Designing a nanobody against a Thermus scotoductus protein

Our target is a Thermus scotoductus protein annotated as Guanosine-3',5'-bis, and the sequence may be a single domain of it. The site lies mostly on beta strands and mixes hydrophobic side chains with arginines, glutamates and glutamines.

Target sequence: MATLEVLAQDRAGLLRDVMQVVAEAGKSALGSETRILGPIARIRLRLIVQDGERESLVQAIKSVKSVQEVRWV

Starting nanobody: QVQLVESGGRLVQTGGSLRLSCAASGDTSSLLIVGWFRQAPGKEREFVAAILWRVGIAYYADSVAGRFTISRDNAKNTVALQMNSLKPEDTAIYYCAAVLADDETFRFDYWGQGTQVTVSS

Modelled complex:
Amino acid sequence: MATLEVLAQDRAGLLRDVMQVVAEAGKSALGSETRILGPIARIRLRLIVQDGERESLVQAIKSVKSVQEVRWV
Amino acid sequence: QVQLVESGGRLVQTGGSLRLSCAASGDTSSLLIVGWFRQAPGKEREFVAAILWRVGIAYYADSVAGRFTISRDNAKNTVALQMNSLKPEDTAIYYCAAVLADDETFRFDYWGQGTQVTVSS
Repeated sequence: MATLEVLAQDRAGLLRDVMQVVAEAGKSALGSETRILGPIARIRLRLIVQDGERESLVQAIKSVKSVQEVRWV
Repeated sequence: QVQLVESGGRLVQTGGSLRLSCAASGDTSSLLIVGWFRQAPGKEREFVAAILWRVGIAYYADSVAGRFTISRDNAKNTVALQMNSLKPEDTAIYYCAAVLADDETFRFDYWGQGTQVTVSS
């Protein structure tokens, strides 16, 4: 189990759009936390992923509008 | 823990430019967001600009957008605020502040002592 962290410009539908990409990758979040600081959102997702899946998921979430940084923590 | 030290504040004329610097020391590998805030006499502290430390994406308050630029110096653990087209209402103490990556708070919990900017007519 690993935690994915997303930093983005906050907007309506941000979490939904991120979770749609996660679902399209065949994954479900075991937990999520979102915190807001002014215009910046931090989303943390707990996921079960294989080592070979990590980079492709990062790249897929980076393509979501207003997402600016994605990393495994 | 990080320590933040601002520099570069001084008196400038309306329409002038000024560059502020914020030097970070201590556990700088944990920096996530670095920002600038300002406080004019008798007013509440207000957000000016922030930069995502790792990727260099910047955010600005509406009142300074187009006039101020925040940037990171990759080699020196410093953040700069270039202030152009300065107006008397930009007069304030400017503070550097930081959010650390591993802090669960996701708040600006680390602050410098401030540097005074005064814009005269």

Residues are numbered sequentially along each chain, not by an antibody scheme. Every structure and outcome here is a computed prediction, with no experiment behind it. Each round makes one or more mutations in the template, the best binder so far.

What happens with leucine in place of Ile33, isoleucine in place of Arg54, leucine in place of Phe106 and isoleucine in place of Phe108? Ile33 touches target Ile40, and Arg54 forms a salt bridge with target Glu69. In CDR3, Phe106 lies among target Leu7, Arg35, Ile36, Leu37, Ala41 and Arg42, while Phe108 rests on Leu37.

The design ranks worse. Leu33 and Ile108 keep their partners, but Ile54 has no steady contact and Leu106 misses target Leu7 and Ala41. The lost charge pair and rings may all matter, though we cannot separate them here.

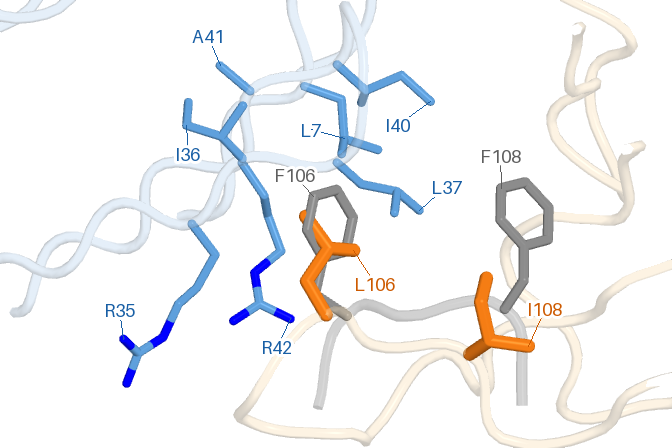
Leucine in place of Phe106 and isoleucine in place of Phe108, with old side chains gray, new ones orange, and target residues including Leu7, Leu37 and Arg42 blue. Throughout, dashed lines are the polar contacts of just the one model drawn; some don't hold up in repeat predictions, and the text doesn't count them.

What about asparagine in place of Asp103, a CDR3 residue that only grazes target Arg42?

The ranking is about the same, and the template stays. Asn103 makes a backbone hydrogen bond with Arg42, perhaps offset by the loss of a negative charge near that arginine.

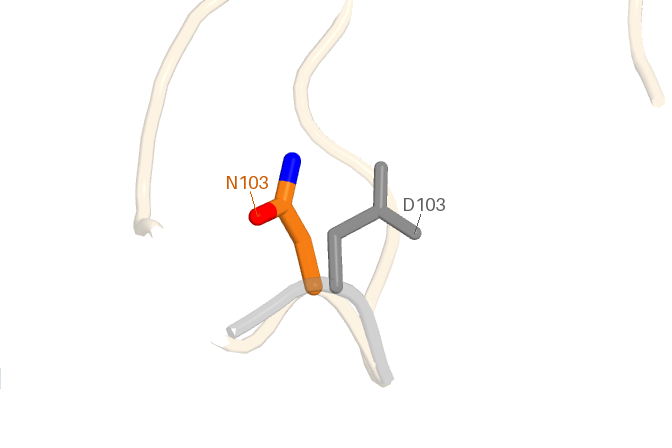
Asparagine in place of Asp103, with no target residue near enough to draw.

How does the binder fare with leucine in place of Phe108, whose ring rests on target Leu37?

It ranks far worse. Leu108 still touches Leu37, but binder Glu104 loses its backbone hydrogen bond with target Arg35, and binder Phe106 loses target Ala41. The broad ring probably helps position CDR3 in a way that a branched side chain cannot.

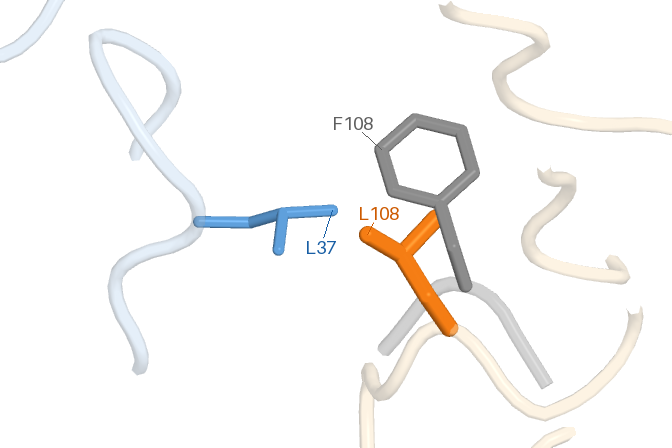
Leucine in place of Phe108, beside target Leu37.

Suppose we put valine in place of Leu52, tyrosine in place of Arg54, methionine in place of Phe106 and valine in place of Arg107? On the target, the old residues respectively touch Ile40, pair with Glu69, cover the patch between Leu7 and Arg35, and brush Leu37.

The calculation strongly disfavors this set and cannot place the binder reliably, leaving no new contacts to read. Removing the salt bridge and the central ring together is a plausible cause, but no mutation is isolated.

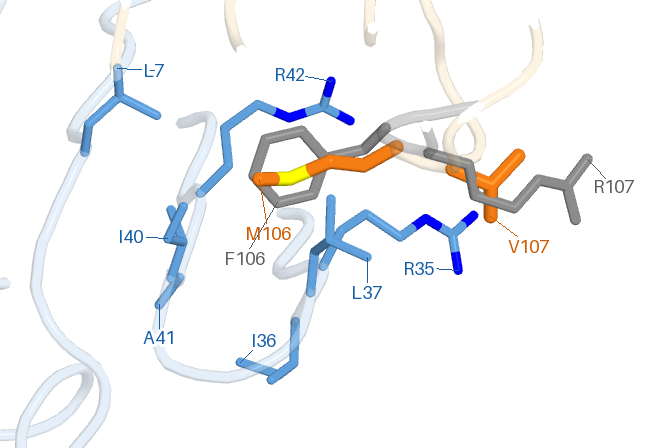
Methionine in place of Phe106 and valine in place of Arg107, with target residues including Arg35, Leu37 and Arg42.

What would you expect from isoleucine in place of Leu32, tyrosine in place of Leu52, asparagine in place of Tyr59 and leucine in place of Phe106? Leu32 touches target Leu7, Leu52 touches target Ile40, and Phe106 covers its patch. Tyr59 lies against target Gln9, Pro39 and Ile40 and hydrogen bonds to Gln68.

This variant ranks far worse, and its position on the target is uncertain. Reshaping all three CDR loops at once may spoil their fit to the hydrophobic surface.

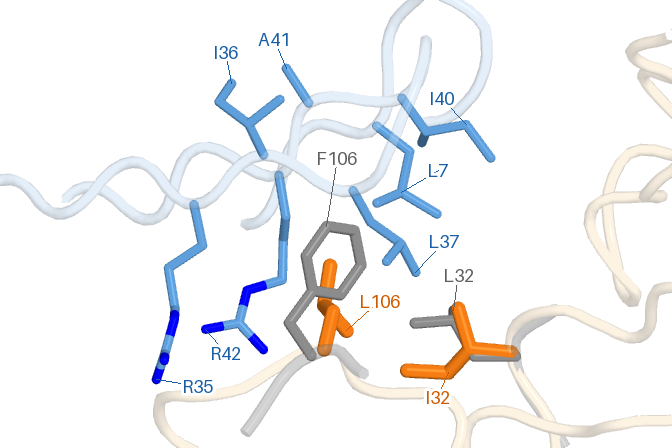
Leucine in place of Phe106 and isoleucine in place of Leu32, laid onto the earlier design's pose, with target residues including Leu7, Leu37 and Ile40.

And leucine in place of Tyr59 alone, at that CDR2 contact with target Gln9, Pro39, Ile40 and Gln68?

The ranking holds about level, so tyrosine stays. Leu59 keeps Gln9 and Ile40, while the binder's framework Phe47 picks up Pro39. The hydrogen bond to Gln68 appears dispensable when a sizeable hydrophobic side chain fills the space.

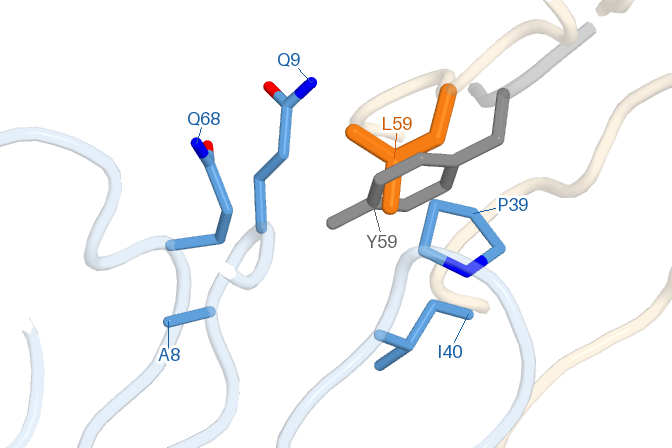
Leucine in place of Tyr59, with target Ala8, Gln9, Pro39, Ile40 and Gln68.

In CDR1, what follows from phenylalanine in place of Ile33, which sits against target Ile40?

The result ranks far worse, with no dependable model of the complex. Leucine keeps this contact in the first round, so a reasonable inference is that the space takes an aliphatic side chain but is too tight for a rigid ring.

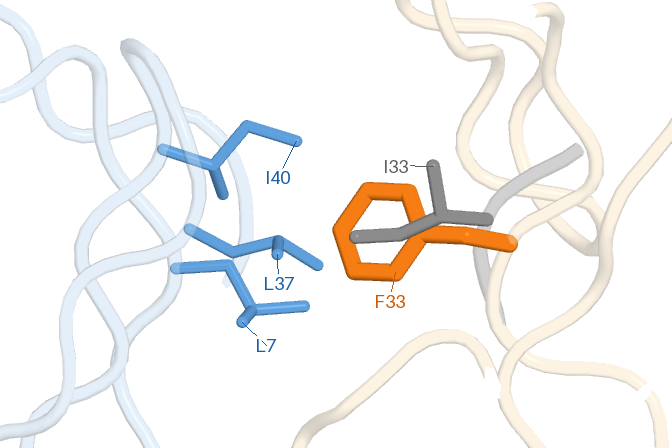
Phenylalanine in place of Ile33, with target Leu7, Leu37 and Ile40.

Which way does serine in place of Arg54 go? This CDR2 arginine pairs with target Glu69, but also lies against the like charge of target Arg71.

The calculation disfavors it. Ser54 hydrogen bonds to Glu69, but the salt bridge and the packing against both residues are gone. The arginine's charge and reach seem to outweigh any repulsion.

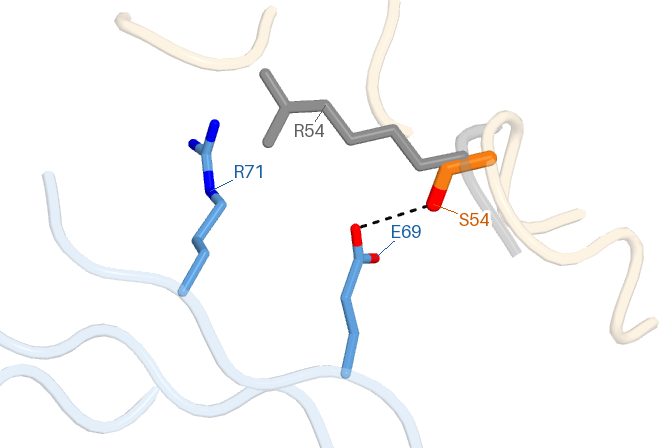
Serine in place of Arg54, with target Glu69 and Arg71.

Back at the contact with target Leu37, what does tyrosine in place of Phe108 do?

It ranks better and becomes the template. Tyr108 still rests on Leu37, and binder Phe47 gains contact with target Pro39. Tyrosine preserves the ring that leucine lacks, and its hydroxyl may suit a partly exposed edge, although no new hydrogen bond to the target explains the gain.

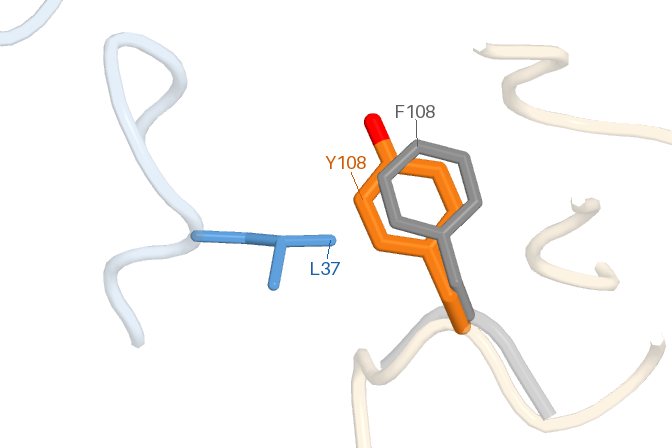
Tyrosine in place of Phe108, beside target Leu37.

On this template, where Asp103 again just brushes target Arg42, what comes of asparagine in its place?

Once more the ranking is essentially unchanged, and the mutation is not kept. The backbone hydrogen bond with Arg42 reappears, and binder Phe106 reaches target Ile40. Added contacts evidently need not add up to a better design.

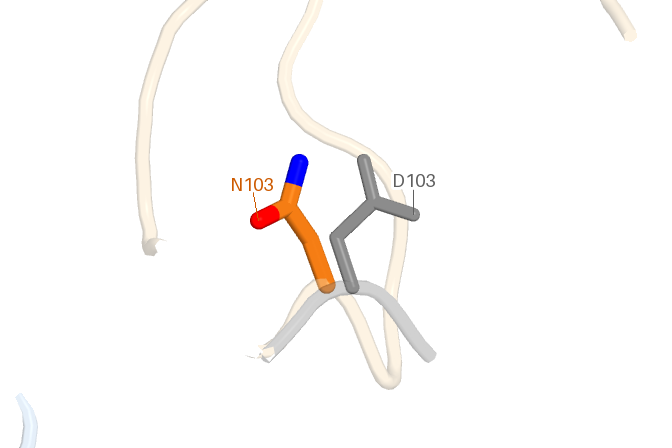
Asparagine in place of Asp103, with no target residue within drawing distance.

What about tyrosine in place of Ile57, which leans on target Gln68 from CDR2?

The calculation favors it, and Tyr57 joins Tyr108 in the template. The partner is still Gln68, while binder Leu52 leaves target Ile40. A flat ring with a polar tip may suit a glutamine better than isoleucine does, though the contacts alone do not settle this.

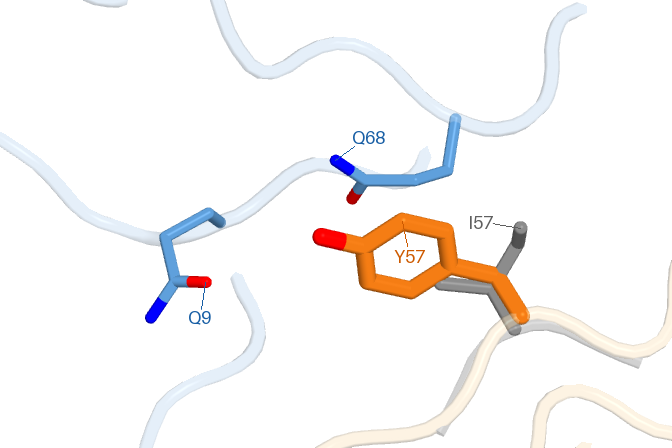
Tyrosine in place of Ile57, with target Gln9 and Gln68.

How do histidine in place of Leu52, alanine in place of Arg54, serine in place of Tyr59 and tryptophan in place of Tyr108 fare together? Leu52 now touches target Leu7, and Arg54 pairs with target Glu5 as well as Glu69. Tyr59 meets target Gln9, Pro39, Ile40 and Gln68, and Tyr108 meets Leu37.

They rank far worse, and no trustworthy arrangement emerges. Alanine cannot form salt bridges, serine offers little packing surface and tryptophan may crowd its neighbors, so several causes could contribute.

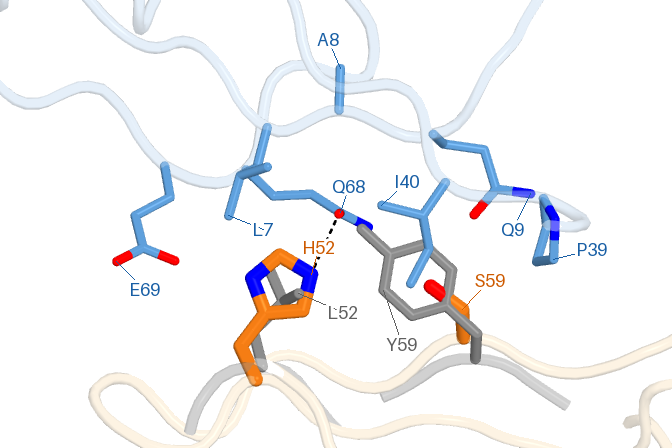
Histidine in place of Leu52 and serine in place of Tyr59, with target residues including Leu7, Gln9, Ile40 and Gln68.

What if we put glutamate in place of Ala101, a CDR3 residue that at this stage only skims target Arg44?

The design ranks about level with the template, which stays. Glu101 forms a salt bridge with target Arg71. Charged groups give up water to pair, and that cost may cancel the benefit here.

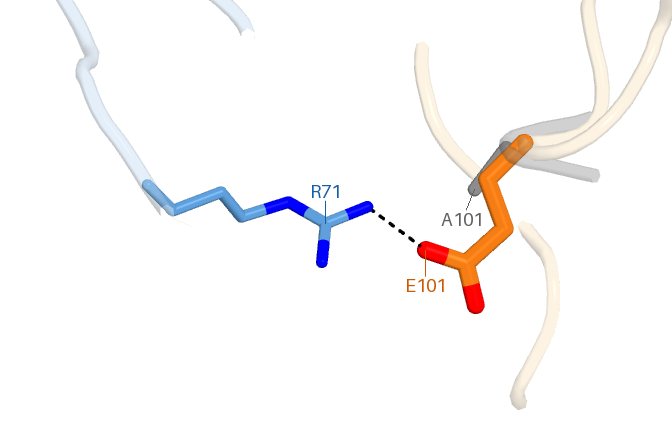
Glutamate in place of Ala101, with target Arg71.

In CDR2, what is the effect of histidine in place of Val55, which lies against target Glu69?

It ranks worse. His55 touches target Gln68 and hydrogen bonds to its backbone, but gives up the Glu69 contact. The compact valine probably fits better beside the salt bridge made by binder Arg54.

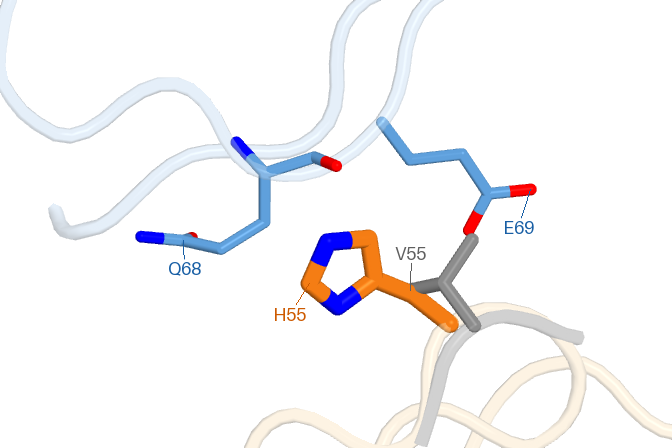
Histidine in place of Val55, with target Gln68 and Glu69.

Where would you rank leucine in place of Ala50, glutamate in place of Ala101, asparagine in place of Asp103 and glutamate in place of Thr105? The first three old residues make only glancing contact with target Ile40, Arg44 and Arg42 respectively, while Thr105 has a backbone hydrogen bond with target Arg35.

This set ranks better, and all four mutations enter the template. Leu50 reaches target Pro39 and Ile40, as binder Ile33 and Tyr59 give up Ile40. Glu101 pairs with target Arg71 and has a backbone hydrogen bond with Arg44. Binder Asn103 and Glu104 gain backbone hydrogen bonds with target Arg42, and binder Tyr57 hydrogen bonds to target Gln9, while Glu105 only grazes Arg35.

The mutations at 101 and 103 make little difference alone, so the added packing of Leu50 is a tempting explanation. It is never tried alone, however, and Glu105 or the combination could be responsible.

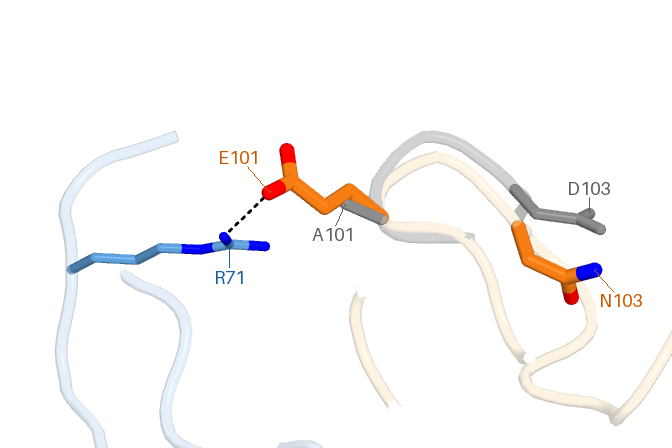
Glutamate in place of Ala101 and asparagine in place of Asp103, with target Arg71.

What follows from phenylalanine in place of Leu32, phenylalanine in place of Leu50, leucine in place of Glu101 and glycine in place of Phe106? The two old leucines cover target Leu7, Pro39 and Ile40, Glu101 engages target Arg44 and Arg71, and the patch under Phe106 now includes Ile40.

The variant is heavily disfavored by the calculation, which finds no convincing placement. Glycine removes the binder's most widely connected side chain, and the new rings may be too bulky, but the blame cannot be divided.

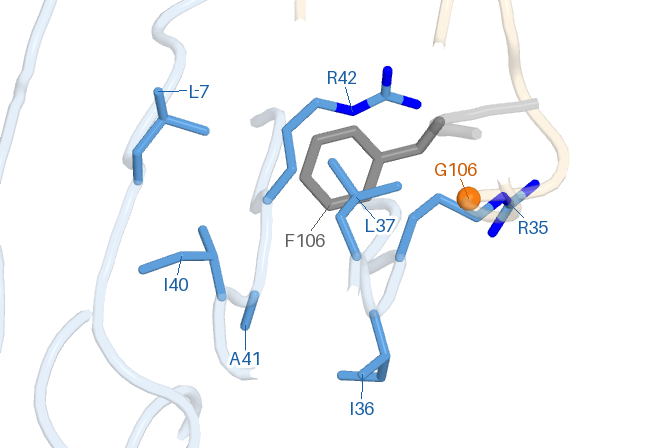
Glycine in place of Phe106, with target residues including Leu7, Arg35, Leu37 and Arg42.

How about aspartate in place of Ser29, threonine in place of Tyr57, proline in place of Glu101 and aspartate in place of Glu105? Ser29 has no lasting partner. On the target, Tyr57 meets Gln9 and Gln68, Glu101 meets Arg44 and Arg71, and Glu105 brushes Arg35.

The combination ranks worse. Neither aspartate changes its position's contacts. Thr57 touches and hydrogen bonds to Gln68 but loses Gln9, and Pro101 keeps the backbone bond with Arg44 but cannot pair with Arg71. The missing ring and salt bridge are the likelier causes.

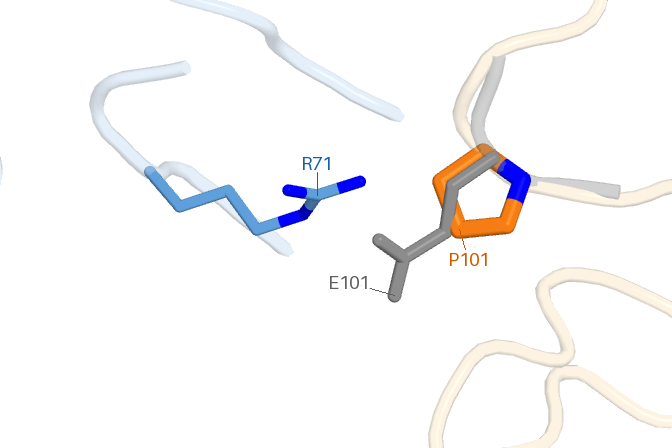
Proline in place of Glu101, with target Arg71.

What does valine in place of Phe106 do by itself? The ring lies among target Leu7, Arg35, Ile36, Leu37, Ile40, Ala41 and Arg42.

The calculation disfavors it. Val106 retains only Arg35, Leu37 and Arg42, although binder Leu52 returns to Ile40. Valine is hydrophobic too, but appears too short to span the patch.

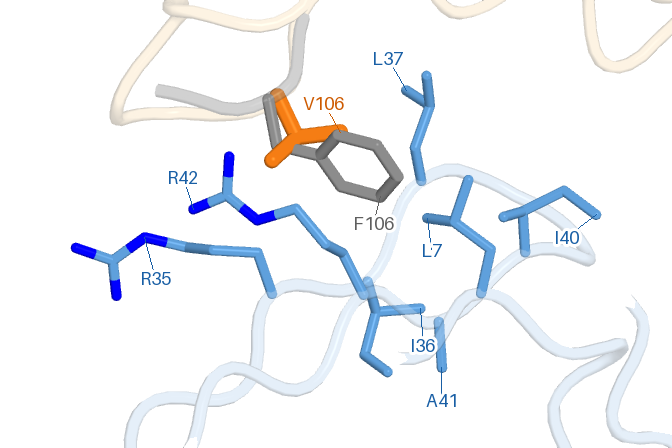
Valine in place of Phe106, with target residues including Leu7, Arg35, Leu37 and Arg42.

The best design overall is therefore the template from the fifteenth round, carrying Leu50, Tyr57, Glu101, Asn103, Glu105 and Tyr108. It ranks far better than the starting nanobody, and its interface is predicted with confidence.

Final sequence: QVQLVESGGRLVQTGGSLRLSCAASGDTSSLLIVGWFRQAPGKEREFVALILWRVGYAYYADSVAGRFTISRDNAKNTVALQMNSLKPEDTAIYYCAAVLEDNEEFRYDYWGQGTQVTVSS

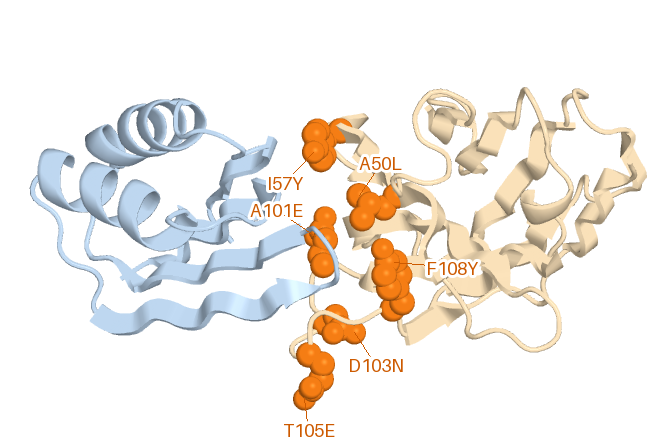
The whole final complex, with the target pale blue, the binder pale orange and side chains that differ from the start as orange spheres.

So what does this target want from a binder? The predictions favor aromatic rings in CDR3: phenylalanine at 106 across the target's Leu7, Leu37 and Ile40 patch, and tyrosine at 108 against Leu37. In CDR2 they favor arginine at 54 to pair with target Glu69, a compact valine at 55, and tyrosine at 57 beside the target's glutamines, while 59 accepts tyrosine or leucine. They also favor, as a group, leucine at 50 over target Pro39 and Ile40 with Glu101, Asn103 and Glu105 along the target's arginines.

The predictions argue against small or branched side chains at binder positions 106 and 108, phenylalanine at 33, histidine at 55 and loss of the arginine at 54. Nor do they reliably reward an extra hydrogen bond or salt bridge on its own, least of all when existing packing is given up to make it.